A nanobody against a HicB family antitoxin

A glycine with an accessible backbone marks the site on this target, a type II toxin-antitoxin HicB family antitoxin from a Bacteroidales bacterium. It leads into a strand beside a helix bearing acidic side chains. All structures and binding outcomes here come from computation, not measurement.

The target sequence: MKKKVTAVIETGPDHRYSIYSCDECLPYGVIGTGDTIPEAKEDFMCAYEEVKASIVESGEPFIDAEFVFRYDIPSFLQEFAYAFTLSGLERITGINQKQLGHYVSGYRKPSAKTIRRMEEGIHKFCEHLSEIHFVGV

The starting nanobody: DVQLVESGGGLVQPGGSLRLSCAASESIFRYPNMAWYRQGPGEQRELVAVINRRGSTKYADSVKGRFTISRDNAKNMVYLLMSNLRPEDTAVYYCNRFGPGPWGQGTQVTVSS

The predicted pose of the binder on its target:
Amino acid sequence: MKKKVTAVIETGPDHRYSIYSCDECLPYGVIGTGDTIPEAKEDFMCAYEEVKASIVESGEPFIDAEFVFRYDIPSFLQEFAYAFTLSGLERITGINQKQLGHYVSGYRKPSAKTIRRMEEGIHKFCEHLSEIHFVGV
Amino acid sequence: DVQLVESGGGLVQPGGSLRLSCAASESIFRYPNMAWYRQGPGEQRELVAVINRRGSTKYADSVKGRFTISRDNAKNMVYLLMSNLRPEDTAVYYCNRFGPGPWGQGTQVTVSS
Repeated sequence: MKKKVTAVIETGPDHRYSIYSCDECLPYGVIGTGDTIPEAKEDFMCAYEEVKASIVESGEPFIDAEFVFRYDIPSFLQEFAYAFTLSGLERITGINQKQLGHYVSGYRKPSAKTIRRMEEGIHKFCEHLSEIHFVGV
Repeated sequence: DVQLVESGGGLVQPGGSLRLSCAASESIFRYPNMAWYRQGPGEQRELVAVINRRGSTKYADSVKGRFTISRDNAKNMVYLLMSNLRPEDTAVYYCNRFGPGPWGQGTQVTVSS
């Protein structure tokens, strides 16, 4: 039986990504890093398998985890900077771009309300994109 | 038998530095993660820093930029370099495999003038 556990994607000062899981329902933690999100996820899953192997080898019971990866706001903004300007994200989410800049720098942490607005705006934008069809096909 | 030995604690003035050491048995050090925890008077033990075999690290927000965890795999040693110490850093510091026990006796760090 696997426990569903959040693995948090965050950024460091060096612009690398860090993924960690330190959930109270598990007797172990996992960390991974990478220059890109796919690399960090791969490193994280390798680290998970290493932790699993070590616990099993010790003869201790192992509780399997199923990870749900979730971005913090700064890691999302950094990952998708190639596709969005802060002014574009303001247009999409309704969140002031100066405020978004404060989240990128870590100067301010977003409220739960702000996180929901961010996610809703992005999801609605994705729905709009999926409706686009081009002539000539 | 003895699996973890922490050392290097002491009395230091605010703004000072200390370097903690943890000697781990081979059976403990084979685990991929090593961590430092601390427990202040009347408080619960809290994670301070973790480092894995690949060198990836994670720090508690209260110590970011001031503390550095490192490891020497050849010597089975883990270190915590603490700089710019504050009275709030006063605690017994423990190293651990970032999971359930075992726990050592810890090393006391006291920051006061």

Residues are numbered sequentially along each chain, not by an antibody scheme. At the start, the binder's CDR1 loop meets the helix and that glycine, Gly29. CDR2 spans strand and helix, and CDR3 lies against the loop around target Pro27.

1. What is the expected effect of mutating proline 100 to alanine in CDR3? It is expected to enhance binding, and this variant becomes the running best. The proline rests against target Pro27, which alanine only grazes. Binder Tyr31 gains contact with target Tyr28 and a hydrogen bond to the Gly29 backbone, while binder Arg54 gains one to the target's Asp43 backbone. Removing the rigid ring may let the loops settle better.

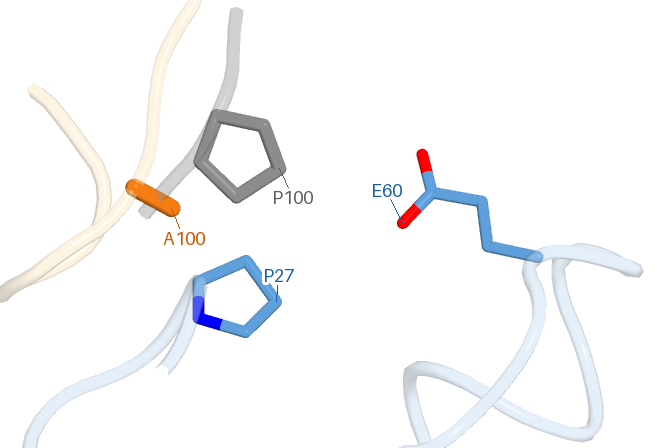
Proline 100 to alanine near target Pro27 and Glu60, with the old side chain gray, the new one orange and target residues blue. The close-ups each come from a single predicted structure, whose polar contacts are dashed; the text goes by what most predictions agree on, which may be fewer bonds.

2. After mutating phenylalanine 98 to asparagine in CDR3, how well does the nanobody bind? Probably far less well than the running best. Phenylalanine lies against target Cys22, Gly29 and Val30, and its backbone pairs with that of Gly29. The variant cannot be placed reliably, so the loss of a broad nonpolar surface is only a likely cause.

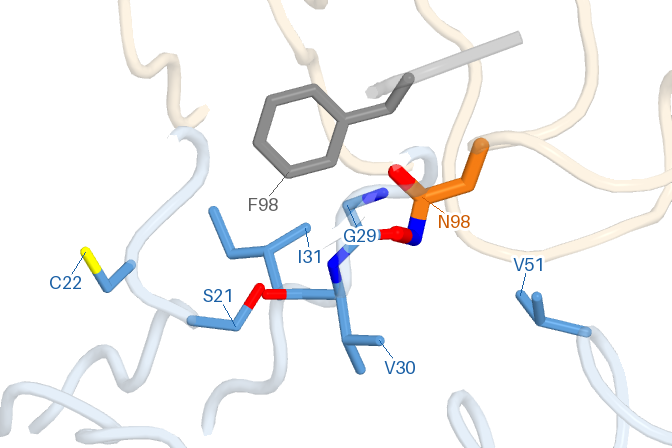
Phenylalanine 98 to asparagine, with target Cys22, Gly29 and Val30.

3. If we mutate lysine 58 to arginine in CDR2, what should we expect? An improvement in predicted binding, so Arg58 joins Ala100 in the running best. Both side chains form a salt bridge with target Glu10 and lean on Tyr20, and binder Tyr31 loses its contact with target Ile55. Arginine's flat, charged tip may suit an acid beside an aromatic ring, but the contacts alone do not explain the gain.

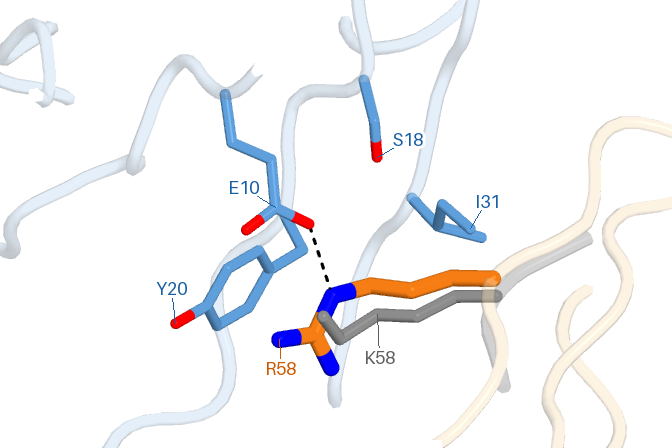
Lysine 58 to arginine, with target Glu10 and Tyr20.

4. Is asparagine 33 to isoleucine in CDR1 a help, a hindrance or neither? A large predicted hindrance, so asparagine stays. A hydrogen bond to the target's Gly29 backbone gives way to nonpolar contact with Val30 and Val51. The binder shifts, and its Tyr31 loses target Tyr28, Gly29 and Val51. The new packing apparently cannot replace a polar anchor.

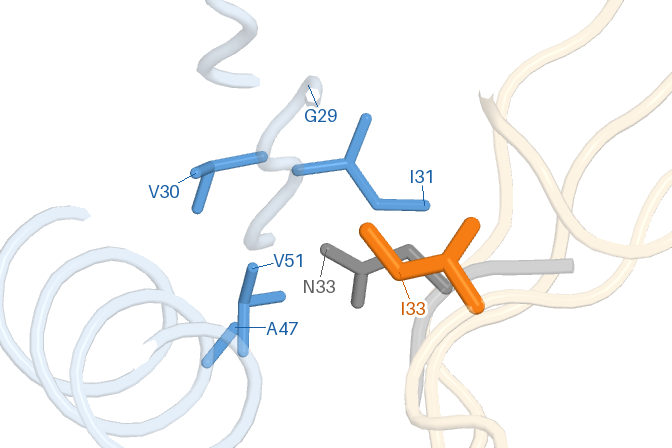
Asparagine 33 to isoleucine, with target Gly29, Val30 and Val51.

5. In which direction does glycine 99 to aspartate in CDR3 push binding? Steeply downward in the prediction, and glycine is kept. Its backbone hydrogen bond with target Tyr28 is replaced by packing against that residue and a bond to the Gly29 backbone. Binder Tyr31 loses its hold on those same two residues, suggesting that the added side chain competes with it.

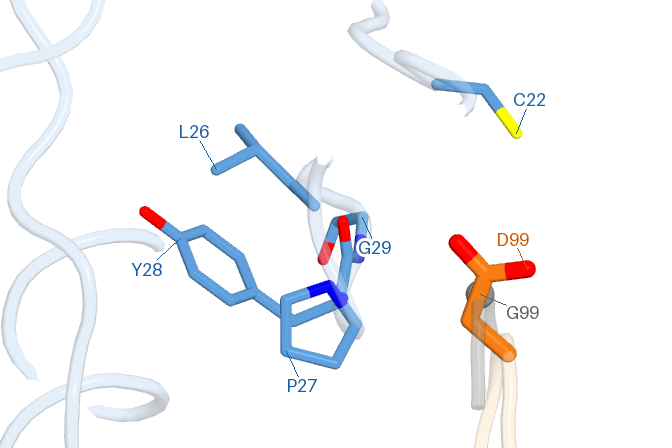
Glycine 99 to aspartate, with target Tyr28 and Gly29.

6. Does serine 56 to arginine in CDR2 raise or reduce affinity? Computed affinity falls far below that of the running best. Serine fits against target Gly32 and Thr33 and hydrogen bonds to Thr33 and Asp43. Arginine keeps only the Thr33 contacts and approaches the target's positive Arg16, while binder Asn52 loses both its hydrogen bonds. Repulsion and bulk probably both contribute.

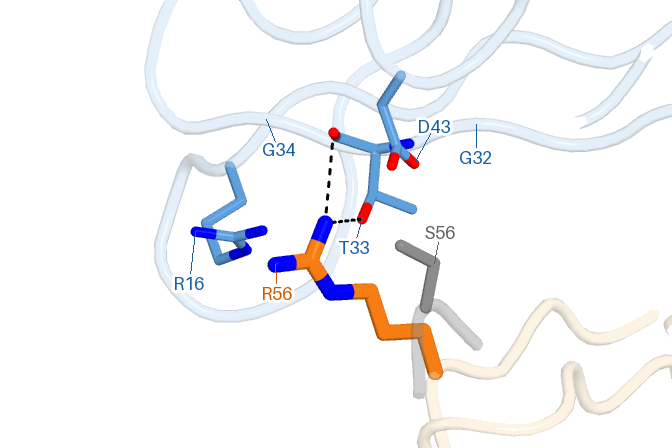
Serine 56 to arginine, with target Arg16, Thr33 and Asp43.

7. What effect is expected from isoleucine 28 to alanine in CDR1? Essentially none on predicted binding, and the mutation is not carried forward. Neither side chain touches the target consistently, which probably explains the tolerance. Binder Arg58 adds some packing against target Glu10, without evident benefit.

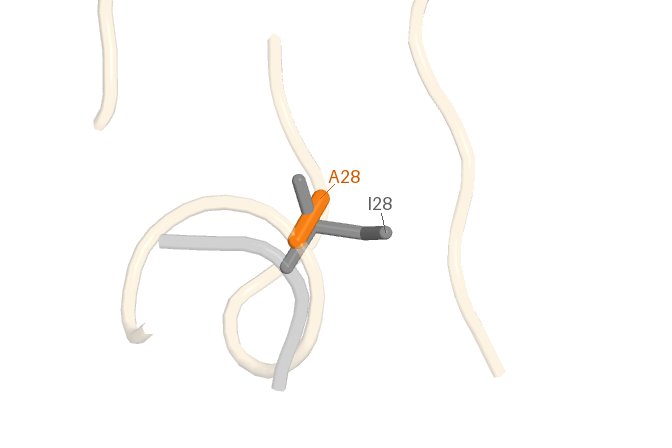
Isoleucine 28 to alanine, with no target residue near enough to draw.

8. After mutating asparagine 52 to isoleucine in CDR2, how does binding compare? It is predicted to be far weaker than in the running best. Asparagine hydrogen bonds to target Asp43 and the Ile31 backbone, whereas isoleucine merely rests on Ile31. The binder moves, and its Arg54 loses the salt bridge to target Glu50. Asparagine's bonds may hold the loop in register.

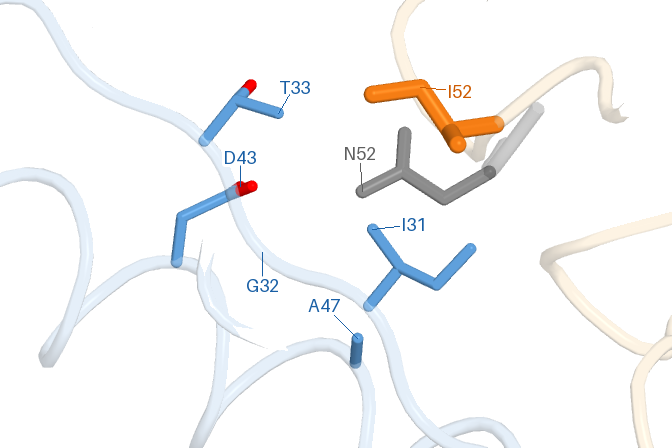
Asparagine 52 to isoleucine, with target Ile31 and Asp43.

9. If we instead mutate asparagine 52 to aspartate, what should we expect? A large decline in modelled binding, so asparagine remains. The shape is similar, but both hydrogen bonds vanish and a negative charge sits near target Asp43. Binder Arg54 again loses its bridge to target Glu50. The position seems to need a hydrogen bond donor, which aspartate's side chain lacks.

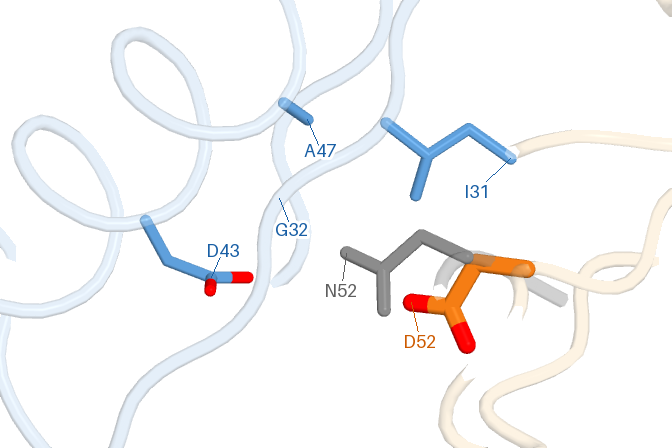
Asparagine 52 to aspartate, with target Ile31 and Asp43.

10. What is the verdict on phenylalanine 98 to tyrosine in CDR3? A hindrance to predicted binding, and phenylalanine stays. Tyrosine preserves the backbone pairing with target Gly29 and the packing on Gly29 and Val30, but trades Cys22 for Ile31. The hydroxyl may displace the ring, while keeping a ring at all may explain why this costs less than asparagine does.

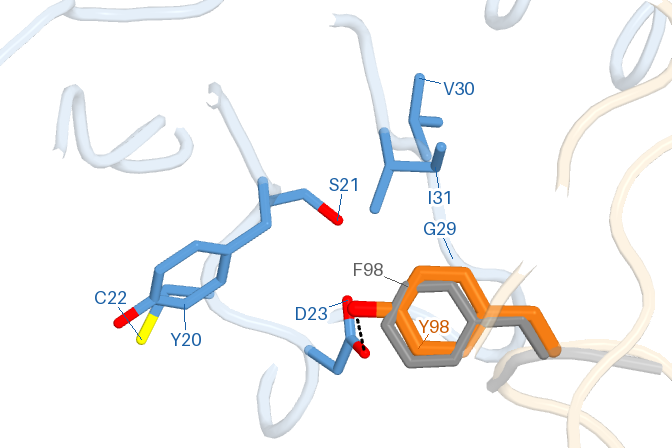
Phenylalanine 98 to tyrosine, with target Cys22, Gly29, Val30 and Ile31.

11. Which way does arginine 58 to tyrosine in CDR2 move binding? Far downward, as modelled, so arginine is retained. Tyrosine still meets target Tyr20 and adds Ile31, but forfeits the salt bridge with Glu10. Binder Arg53 also loses its bridge to target Glu50. Since lysine and arginine both fare better, positive charge appears to matter more here than extra packing.

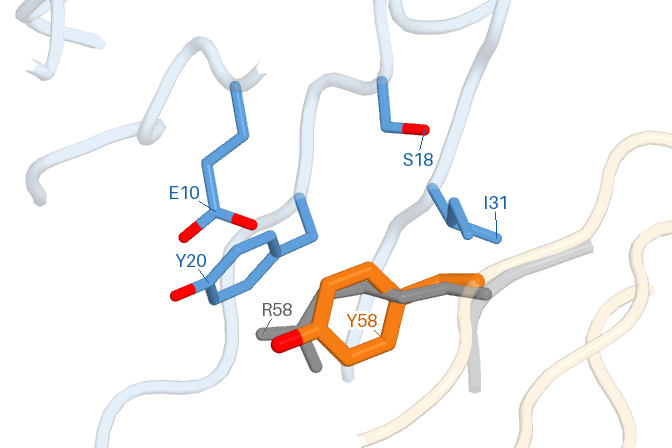
Arginine 58 to tyrosine, with target Glu10, Tyr20 and Ile31.

12. Does arginine 30 to glutamate in CDR1 alter affinity? Yes, predicted affinity drops sharply, and the running best stands. Arginine forms a salt bridge with Glu57 on the target helix. No dependable bound arrangement emerges for the variant, but replacing that attraction with repulsion is a plausible cause.

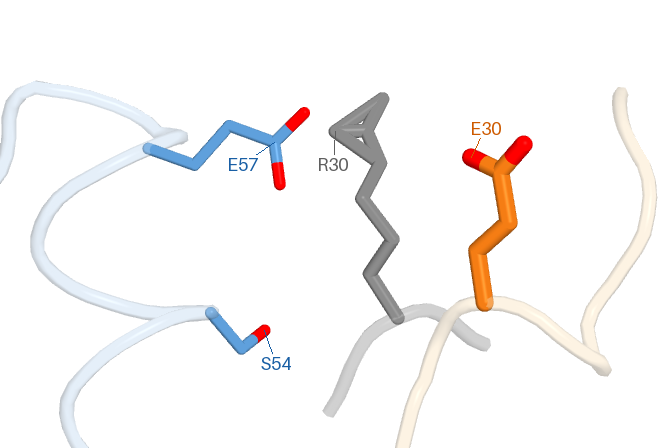
Arginine 30 to glutamate, with target Ser54 and Glu57.

13. What is the expected effect of serine 56 to phenylalanine in CDR2? It is expected to diminish binding, so serine stays. The ring touches target Ser18, Ile31 and Thr33 but cannot make serine's hydrogen bonds to Thr33 and Asp43. Binder Tyr31 also loses target Tyr28 and Gly29. Together with the arginine variant, this suggests a place for a small polar residue.

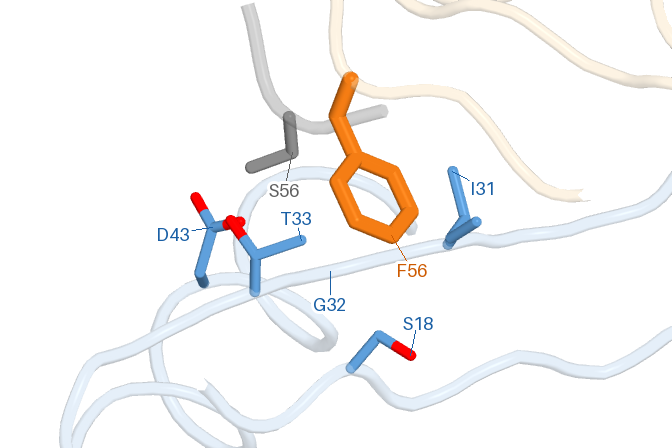
Serine 56 to phenylalanine, with target Ser18, Ile31 and Thr33.

14. After mutating proline 32 to threonine in CDR1, how well does the nanobody bind? Less well than the running best, by prediction. Proline sits against target Glu50 and Val51, whereas threonine only brushes Val51 and Ser54. The neighbouring binder Tyr31 leaves target Tyr28, Gly29 and Val51 for Glu50, so proline may both supply contact and shape the loop.

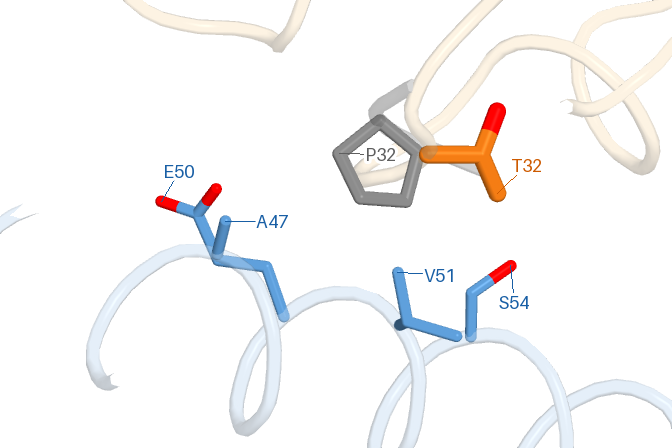
Proline 32 to threonine, with target Glu50, Val51 and Ser54.

15. If we mutate arginine 54 to leucine in CDR2, what should we expect? A steep decline in computed binding, so arginine is kept. It forms salt bridges with target Asp43 and Glu50, bonds to the Asp43 backbone and lies against Cys46. The variant's placement is too uncertain to describe, but leucine cannot provide those polar links, which likely accounts for the loss.

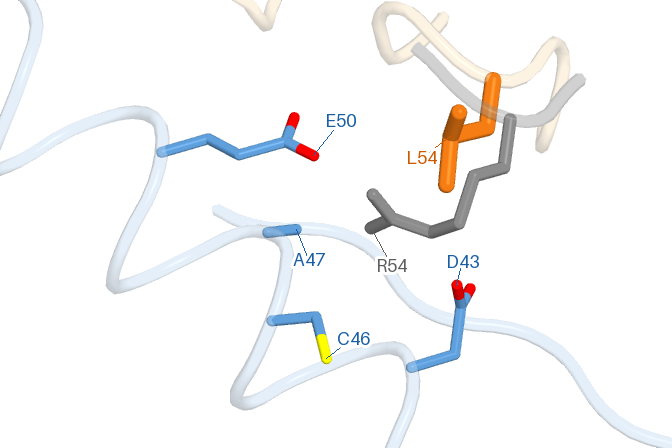
Arginine 54 to leucine, with target Asp43, Cys46 and Glu50.

16. Is asparagine 52 to arginine in CDR2 a help, a hindrance or neither? A large predicted hindrance, leaving the running best unchanged. Arginine gains salt bridges with target Asp43 and Glu50 and touches Ile31 and Ala47, but gives up the Ile31 backbone bond. Binder Arg53 loses its own contacts with target Glu50, so the long side chain may simply take a neighbour's partner.

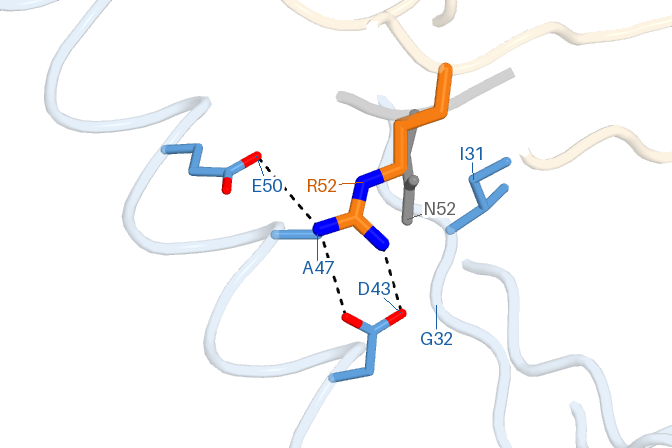
Asparagine 52 to arginine, with target Ile31, Asp43, Ala47 and Glu50.

The overall best design carries proline 100 to alanine and lysine 58 to arginine. It is predicted to bind far better than the start, with moderate confidence in the modelled interface.

Its sequence: DVQLVESGGGLVQPGGSLRLSCAASESIFRYPNMAWYRQGPGEQRELVAVINRRGSTRYADSVKGRFTISRDNAKNMVYLLMSNLRPEDTAVYYCNRFGAGPWGQGTQVTVSS

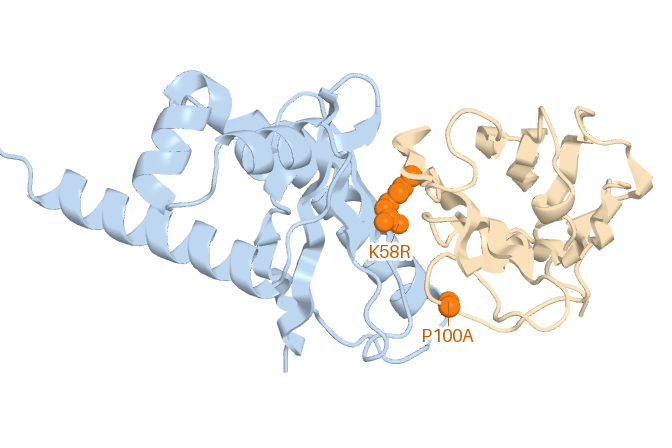
The whole final complex, with the target pale blue, the binder pale orange and the changed side chains, Ala100 and Arg58, as orange spheres.

What does this target want from a binder? The predictions favor positive side chains facing its acids: binder Arg30 at target Glu57, Arg53 at Glu50, Arg54 at Asp43 and Glu50, and Arg58 at Glu10. Along the target's loop and strand, they favor compact hydrogen bonding residues, the binder's Asn33, Asn52 and Ser56. Binder Phe98, Pro32 and Tyr31 supply packing, while CDR3 does best with glycine at 99 and alanine over proline at 100.

They disfavor trading the binder's polar anchors for hydrophobic bulk, adding acids at its positions 30, 52 or 99, and making position 98 more polar. Even against this acidic site, they argue against arginine at binder positions 52 and 56, where short, neutral hydrogen bond donors fare best.